User: The target is a DUF5615 domain-containing protein from a Nitrososphaerota archaeon.

Target sequence: MVRDALIDEDIRGWFINDNRAHLEAYGATYTAGKNGDLPWLDSDDKIATFCKENNCDLFTSDKKSYTNYFDAKIQTIQITKYAFWRDGKRPIFMIRIIS

Starting nanobody, numbered sequentially along the chain: QVQLQESGGGLVQAGGSLRLSCAASGNISSKSSMGWYRQAPGKERELVAGITGNRRTYYADSVKGRFTISRDNAKNTVYLQMNSLKPEDTAVYYCAVYQPLWYSSPGRKEYWGQGTQVTVSS

Modelled complex:
Amino acid sequence: MVRDALIDEDIRGWFINDNRAHLEAYGATYTAGKNGDLPWLDSDDKIATFCKENNCDLFTSDKKSYTNYFDAKIQTIQITKYAFWRDGKRPIFMIRIIS
Amino acid sequence: QVQLQESGGGLVQAGGSLRLSCAASGNISSKSSMGWYRQAPGKERELVAGITGNRRTYYADSVKGRFTISRDNAKNTVYLQMNSLKPEDTAVYYCAVYQPLWYSSPGRKEYWGQGTQVTVSS
């Protein structure tokens, strides 16, 4: 079964605006958070829990916020050195549960 | 325009079961996410369970293992099977549907039901 992807709310715009190719390998793609596709995933602990229980990859620019919520073996991969953002450039990471 | 109607609430003794249904009257995308929330008197509305279009789920810790969310896309209906009910589960239960807005504008289209009362007696 192909994996799904969950995108942290604050990097949603980067993917929408010309970077969707990074998501082509996924079955479904969701944005988390109040203004996303899954507004009920509105906190870091809910997002981590959802990804763990559904074996979903998480895309975020703030990997530190999620590290403590995963109680499983994870792989973290930086997918870009730069992302366009209001306050400058920052990396985007993919976090994958590996069991 | 989507309208949501919850059903299946009622009075049940502790340890019992109820099955809530939430039927949508309009067209909704098979990619919409759906959720059940509850609100007890004097408390804030809280998420109980959520489900995506391809049936990925989330459960609040307080209900994990006892409640099961499911959906029937052909009927535009989301369900909440509630087993091993406790007095603490007493609340008005609301369903919500969230249309994906990835492609159109910021925010999301969201729809809410009127709620159904669940009362669990000891």

All structures and changes in binding here are predicted, not measured.

Following S33→E + G107→A, how does the binder compare with the starting design?

Expert: It is predicted to bind far worse, so the start remains the working design. The binder's S33, in CDR1, hydrogen-bonds to target W40 and the backbone of D37, while G107 in CDR3 has no steady contact. The candidate has no reliable placement on the target. A glutamate near the acidic D37 may be repelled, though the edits are not separated.

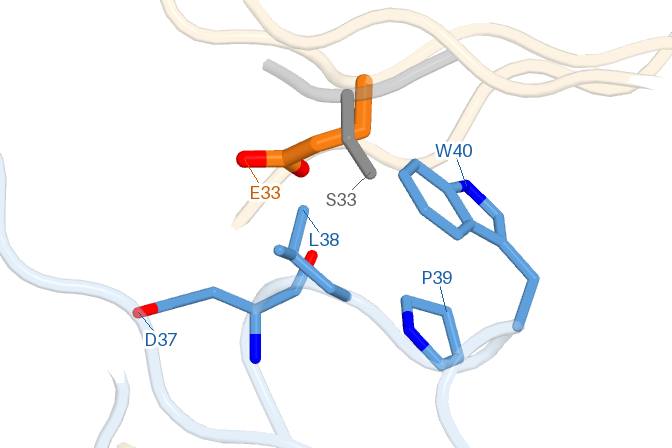
S33→E beside target D37 and W40, with the old side chain gray, the new one orange and target residues blue. Each close-up shows one of several predicted models, with close polar atoms joined by dashes; the text counts only contacts that most of the models share.

User: Is S33→N likely to make the binder stickier?

Expert: No, predicted binding is about unchanged, and the edit is not kept. Asparagine preserves the hydrogen bond to the target's D37 backbone and trades the W40 contacts for one with L38, apparently an even exchange.

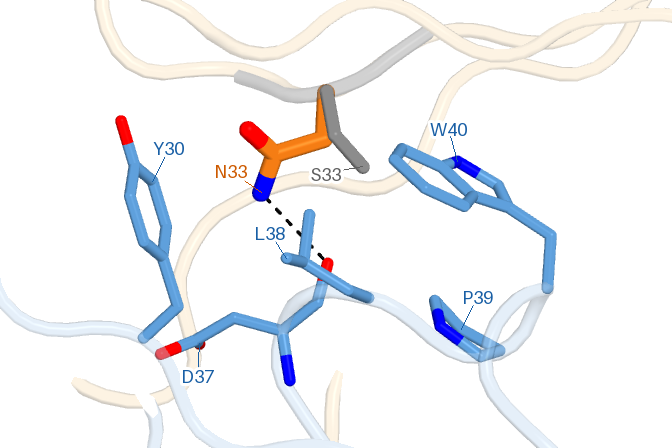
S33→N with target D37, L38 and W40.

User: Can M34→Y be regarded as beneficial for engaging the target?

Expert: Yes, it is predicted to be beneficial and joins the working design. M34 in CDR1 only grazes target W40, whereas Y34 hydrogen-bonds to it through its own backbone. The binder's L101 also gains a backbone hydrogen bond to target D37. Since both involve the binder's main chain, the tyrosine may act indirectly by settling the loops.

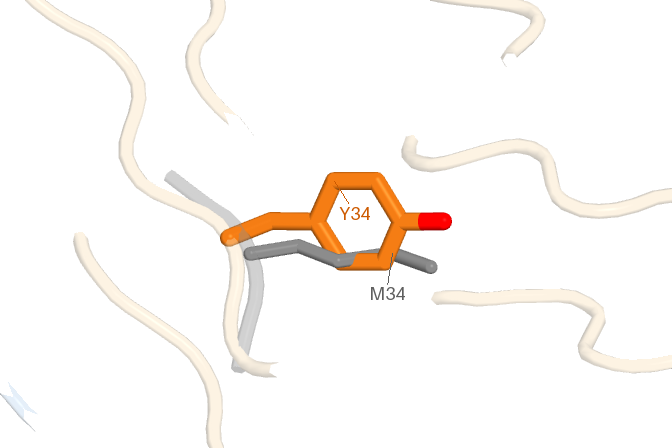
M34→Y, with no target residue close enough to be drawn.

User: After Y34→G + Y58→N, how does the binder compare with the working design?

Expert: It is predicted to bind worse, and neither edit stays. G34 loses the backbone hydrogen bond to target W40. In CDR2, Y58 lies against target W40, K46 and T49, but the smaller asparagine reaches only F50. The binder's S33 and T52 also lose interactions with W40, so a loosened hold on that tryptophan is a plausible cause.

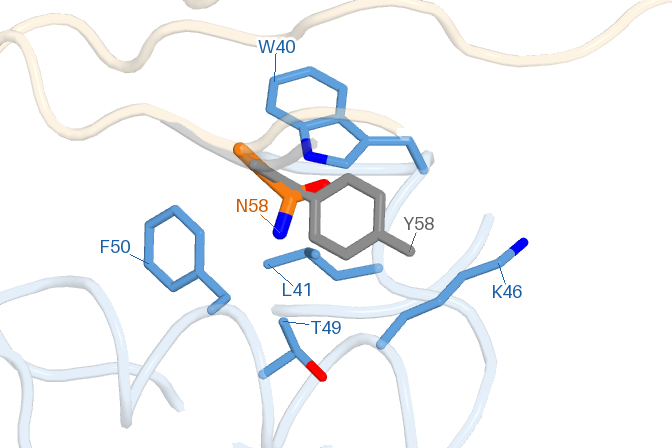
Y58→N with target W40, K46, T49 and F50.

User: Would S33→N + N54→R make the binder stickier?

Expert: Yes, likely stickier, and both edits are carried forward. N33 again trades target W40 for L38. The binder's N54, in CDR2, hydrogen-bonds to target D4 and Y30; arginine instead forms a salt bridge with D4, bonds to the V2 backbone and lies along G27 and A28. As S33→N was neutral earlier, the long, positive side chain is the likelier contributor, though it is not tried alone.

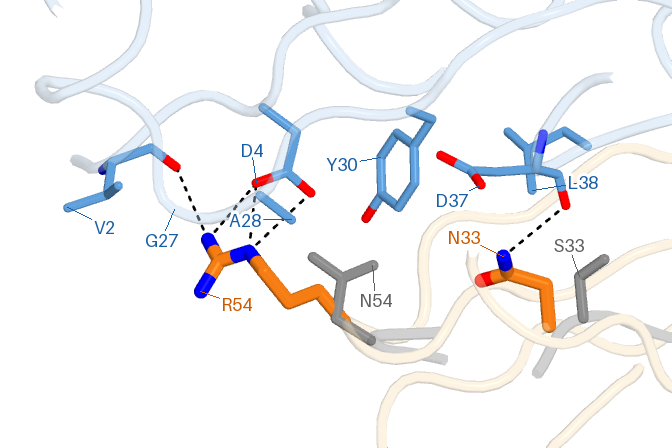
N54→R + S33→N with target V2, D4, G27, A28, D37 and L38.

User: Does T52→I + R54→Q + Y58→F benefit engagement?

Expert: No, it is predicted to be strongly detrimental and is dropped. The binder's T52, in CDR2, hydrogen-bonds to target Y30 and nestles among L38, W40 and F50. Isoleucine lacks its hydroxyl, glutamine cannot keep R54's salt bridge to target D4, and phenylalanine removes Y58's hydroxyl. No dependable complex emerges to show which loss matters.

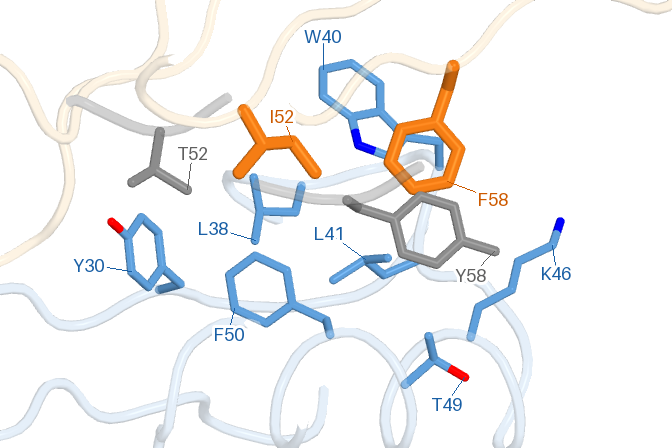
T52→I + Y58→F with target Y30, L38, W40, K46 and F50.

User: How does the binder compare following T52→Y + Y58→F + Y98→R?

Expert: It is expected to bind far worse, so the working design stands. Tyrosine may be too large for T52's enclosed site, and arginine replaces the CDR3 ring that rests on target P39 and W40. Y58→F could also contribute. With the binding position uncertain, these remain inferences.

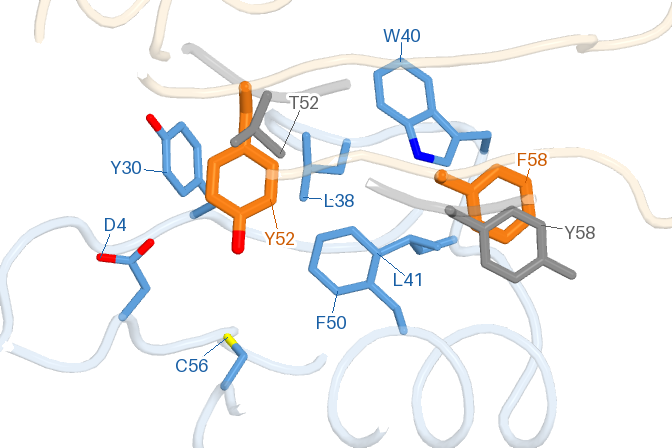
T52→Y + Y58→F with target Y30, L38, W40 and F50.

User: Is N33→D + Y58→W + K109→L likely to make it stickier?

Expert: No, likely much less sticky, and all are discarded. The model cannot settle on a bound arrangement. Aspartate puts negative charge where N33 bonds to the backbone of target D37, and tryptophan enlarges a ring already in close contact. K109 in CDR3 has no steady contact to lose. Charge and crowding are both suspects.

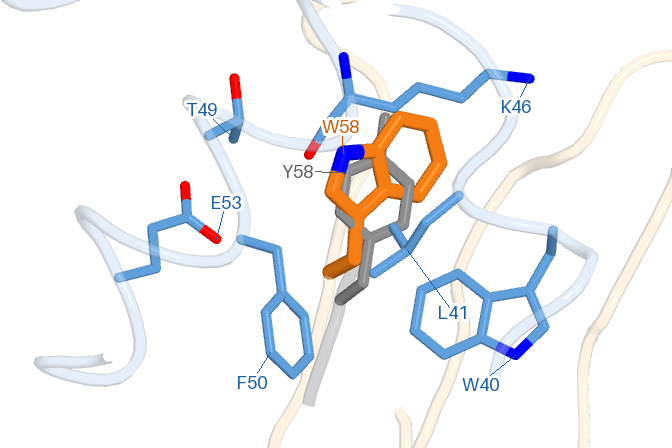
Y58→W with target W40, L41, K46, T49 and F50.

User: Can I51→F be considered beneficial?

Expert: No, it is predicted to be very detrimental and is not adopted. I51 in CDR2 only brushes target W40, yet this edit alone leaves no trustworthy pose. The contacts do not explain that; perhaps the larger ring disturbs the binder's own packing next to T52.

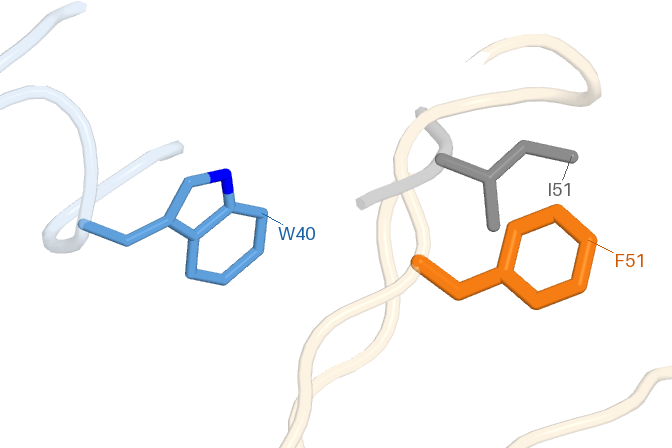
I51→F near target W40.

User: Following G35→S + G53→S + R56→L, how does the binder compare?

Expert: It is predicted to bind better and becomes the working design. S35 in CDR1 rests against target W40, which glycine hardly reached, and S53 in CDR2 adds a hydrogen bond to target Y30. L56 keeps arginine's packing against target D4, F50 and N54, but loses its bonds to D4 and the V2 backbone. The binder's R54 exchanges its V2 bond for a backbone bond to Y30, and Y34 loses its bond to W40. The serines may fill small gaps, but this candidate cannot apportion credit.

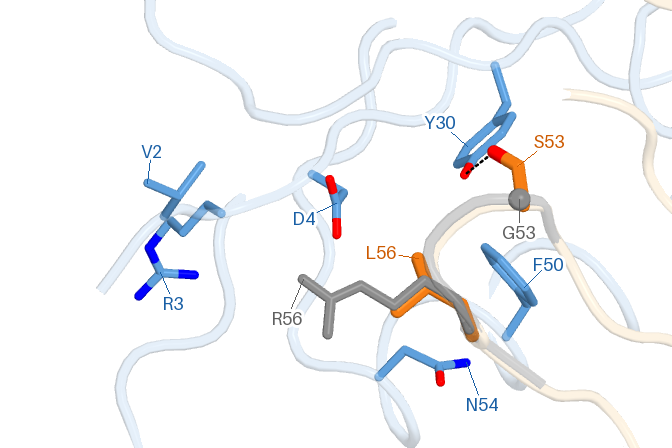
R56→L + G53→S with target V2, D4, Y30, F50 and N54.

User: Might N33→Y + Y58→W make the binder stickier?

Expert: No, likely far less sticky, and neither is kept. Y33 retains the backbone bond and spreads across target D37 through W40, while W58 trades target K46 and T49 for L41 and F50. The binder shifts, and its T52 loses W40 and F50. The larger rings seem to gain local contact at the expense of the central fit.

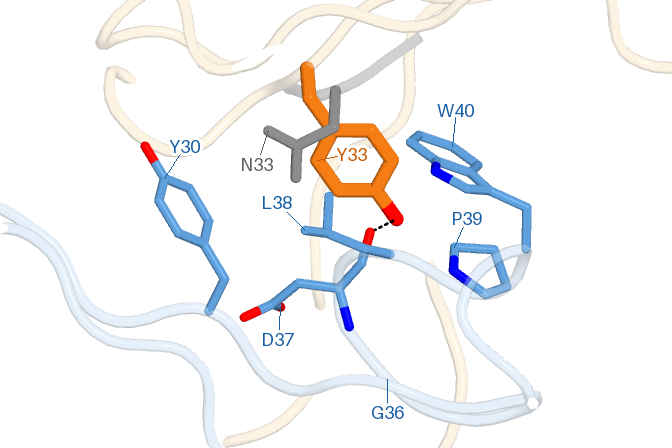
N33→Y with target D37, L38, P39 and W40.

User: Is G50→V + Y58→K beneficial for engagement?

Expert: No, the prediction is strongly detrimental, so the working design holds. V50 in CDR2 presses on target W40, where glycine left room. K58 keeps W40 but loses T49 and the like-charged K46. The pose moves, costing the binder's N33 its bond to D37 and T52 its contact with W40. Crowding or repulsion could be responsible.

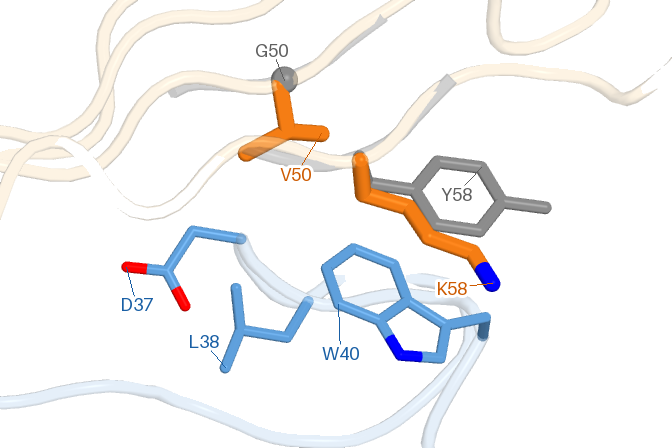
Y58→K + G50→V with target D37, L38 and W40, the old binder laid onto the new pose.

User: With Y34→R + S35→R + I51→V, how does the binder compare?

Expert: It is predicted to bind far worse, and the edits are set aside. No credible docking remains. All these positions lie near target W40, with S35 directly against it. Long, charged arginines may not fit there, although the smaller valine could also unsettle the binder.

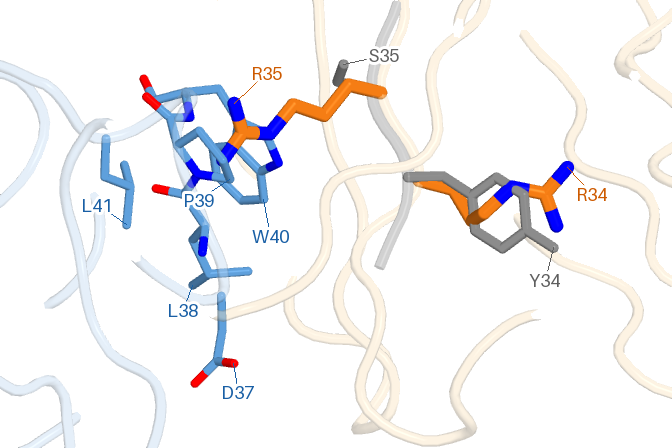
S35→R + Y34→R with target D37 through L41, the variant laid onto the earlier design's pose.

User: Is L56→S likely to make it stickier?

Expert: No, likely less sticky, so leucine stays. L56 covers target D4, F50 and N54, whereas serine scarcely reaches the latter two. The binder shifts, gaining a bond from K31 to the target's G27 backbone but losing N33's bond to D37 and S35's contact with W40. Position 56 appears to need enough length to brace the interface.

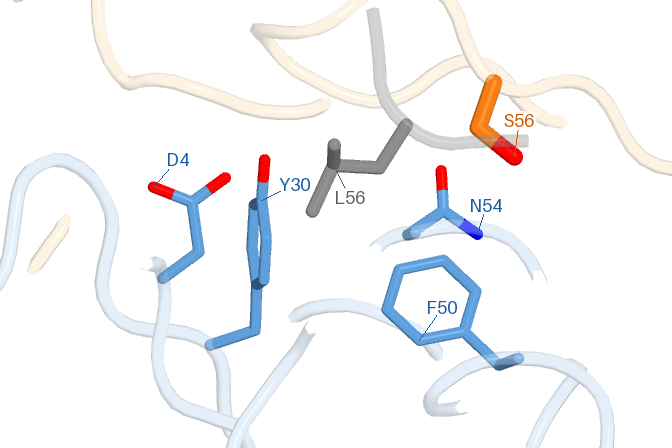
L56→S with target D4, F50 and N54.

User: Can T52→L + Y98→L be regarded as beneficial?

Expert: No, it is predicted to be highly detrimental and is left behind. L52 still meets target Y30, L38 and F50, but loses W40 and the hydrogen bond to Y30. L98 gives up target P39 and W40, merely skimming G36 and D37. In the shifted pose, the binder's S35 leaves W40 too, suggesting that the enclosure around this ring has opened.

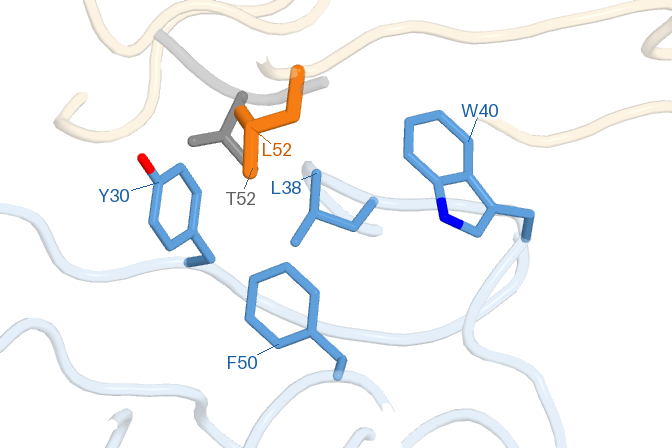
T52→L with target Y30, L38, W40 and F50.

User: Following Y58→L, how does the binder compare?

Expert: It is predicted to bind comparably, and the working design retains tyrosine. Leucine preserves the contacts with target W40, K46 and T49 and adds F50. A well-fitting hydrophobic side chain seems sufficient here, without a ring or hydroxyl.

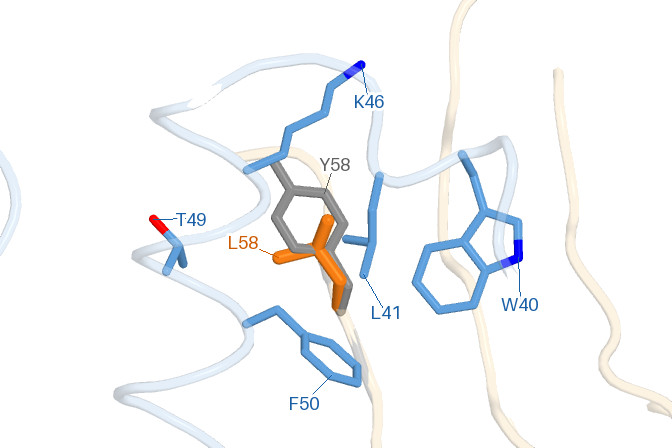
Y58→L with target W40, K46, T49 and F50.

User: Would S35→G + L56→G + W102→S make it stickier?

Expert: No, likely less sticky, and none carries forward. The glycines largely withdraw from target W40, F50 and N54, and the binder's S53 loses its bond to Y30, although Y34 regains one to W40. Position 102 in CDR3 has no steady contact before or after. The result fits the earlier cost of shortening L56, without isolating it.

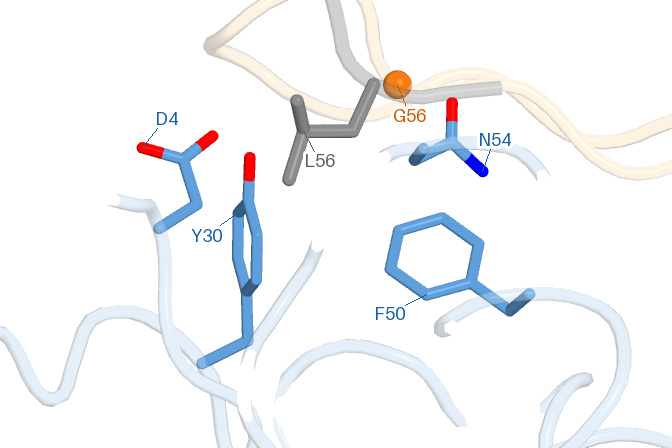
L56→G with target D4, F50 and N54.

User: Does G50→N + T52→V + L56→R benefit engagement?

Expert: No, it is expected to be severely detrimental and is dropped. The candidate finds no well-defined position. Asparagine adds bulk near target W40, and valine mimics threonine's shape but cannot hydrogen-bond to target Y30. Arginine was accommodated at 56 in earlier designs, so the other edits are likelier causes.

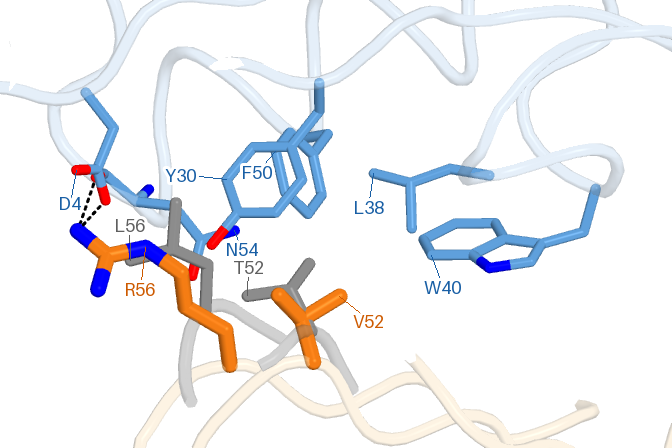
L56→R + T52→V with target D4, Y30, W40, F50 and N54.

User: Following L56→R alone, how does the binder compare?

Expert: It is predicted to bind comparably, so L56 remains. Arginine keeps the same packing and restores the salt bridge to target D4, while it and the binder's R54 both bond to the V2 backbone. These additions bring no clear gain, suggesting that reach matters more than charge here. The earlier improvement therefore probably came from G35→S, G53→S or both.

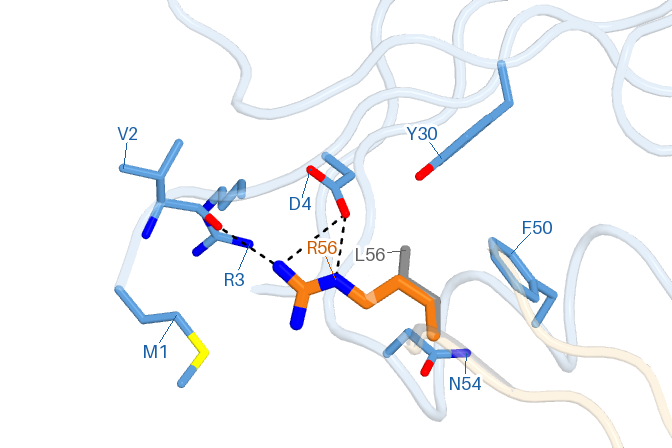
L56→R with target V2, D4, F50 and N54.

User: Which design is best overall, and what does this target want from a binder?

Expert: The best carries S33→N + M34→Y + G35→S + G53→S + N54→R + R56→L. It is predicted to bind far better than the start, with a confidently modelled interface.

Final sequence: QVQLQESGGGLVQAGGSLRLSCAASGNISSKSNYSWYRQAPGKERELVAGITSRRLTYYADSVKGRFTISRDNAKNTVYLQMNSLKPEDTAVYYCAVYQPLWYSSPGRKEYWGQGTQVTVSS

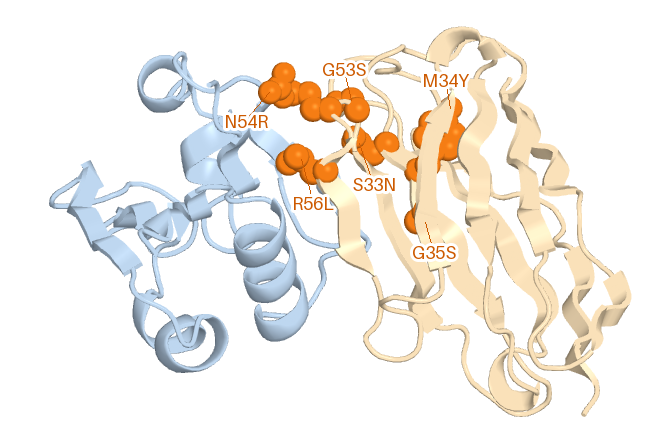
The whole final complex, with the target pale blue, the binder pale orange and side chains that differ from the start as orange spheres.

The predictions favor a close enclosure of target W40 by the binder's S35, T52, Y58 and Y98, with framework Y37 and L47. Position 58 accepts tyrosine or leucine, and tyrosine at 34 seems to help indirectly. Small hydroxyl-bearing residues at 52 and 53 suit target Y30, while serine or asparagine at 33 bonds to the D37 backbone.

They also favor arginine at 54 facing target D4, and leucine or arginine at 56 covering target F50 and N54. The binder's K64 pairs with target E53, and the T57 and L101 backbones bond to target N54 and D37, though these positions are never varied.

The predictions argue against phenylalanine at 51 and a short side chain at 56. More tentatively, because the evidence comes from combined edits, they disfavor replacing T52 or Y98, acidic or bulky residues at 33, tryptophan or lysine at 58, and added bulk at 35 or 50 that could crowd target W40.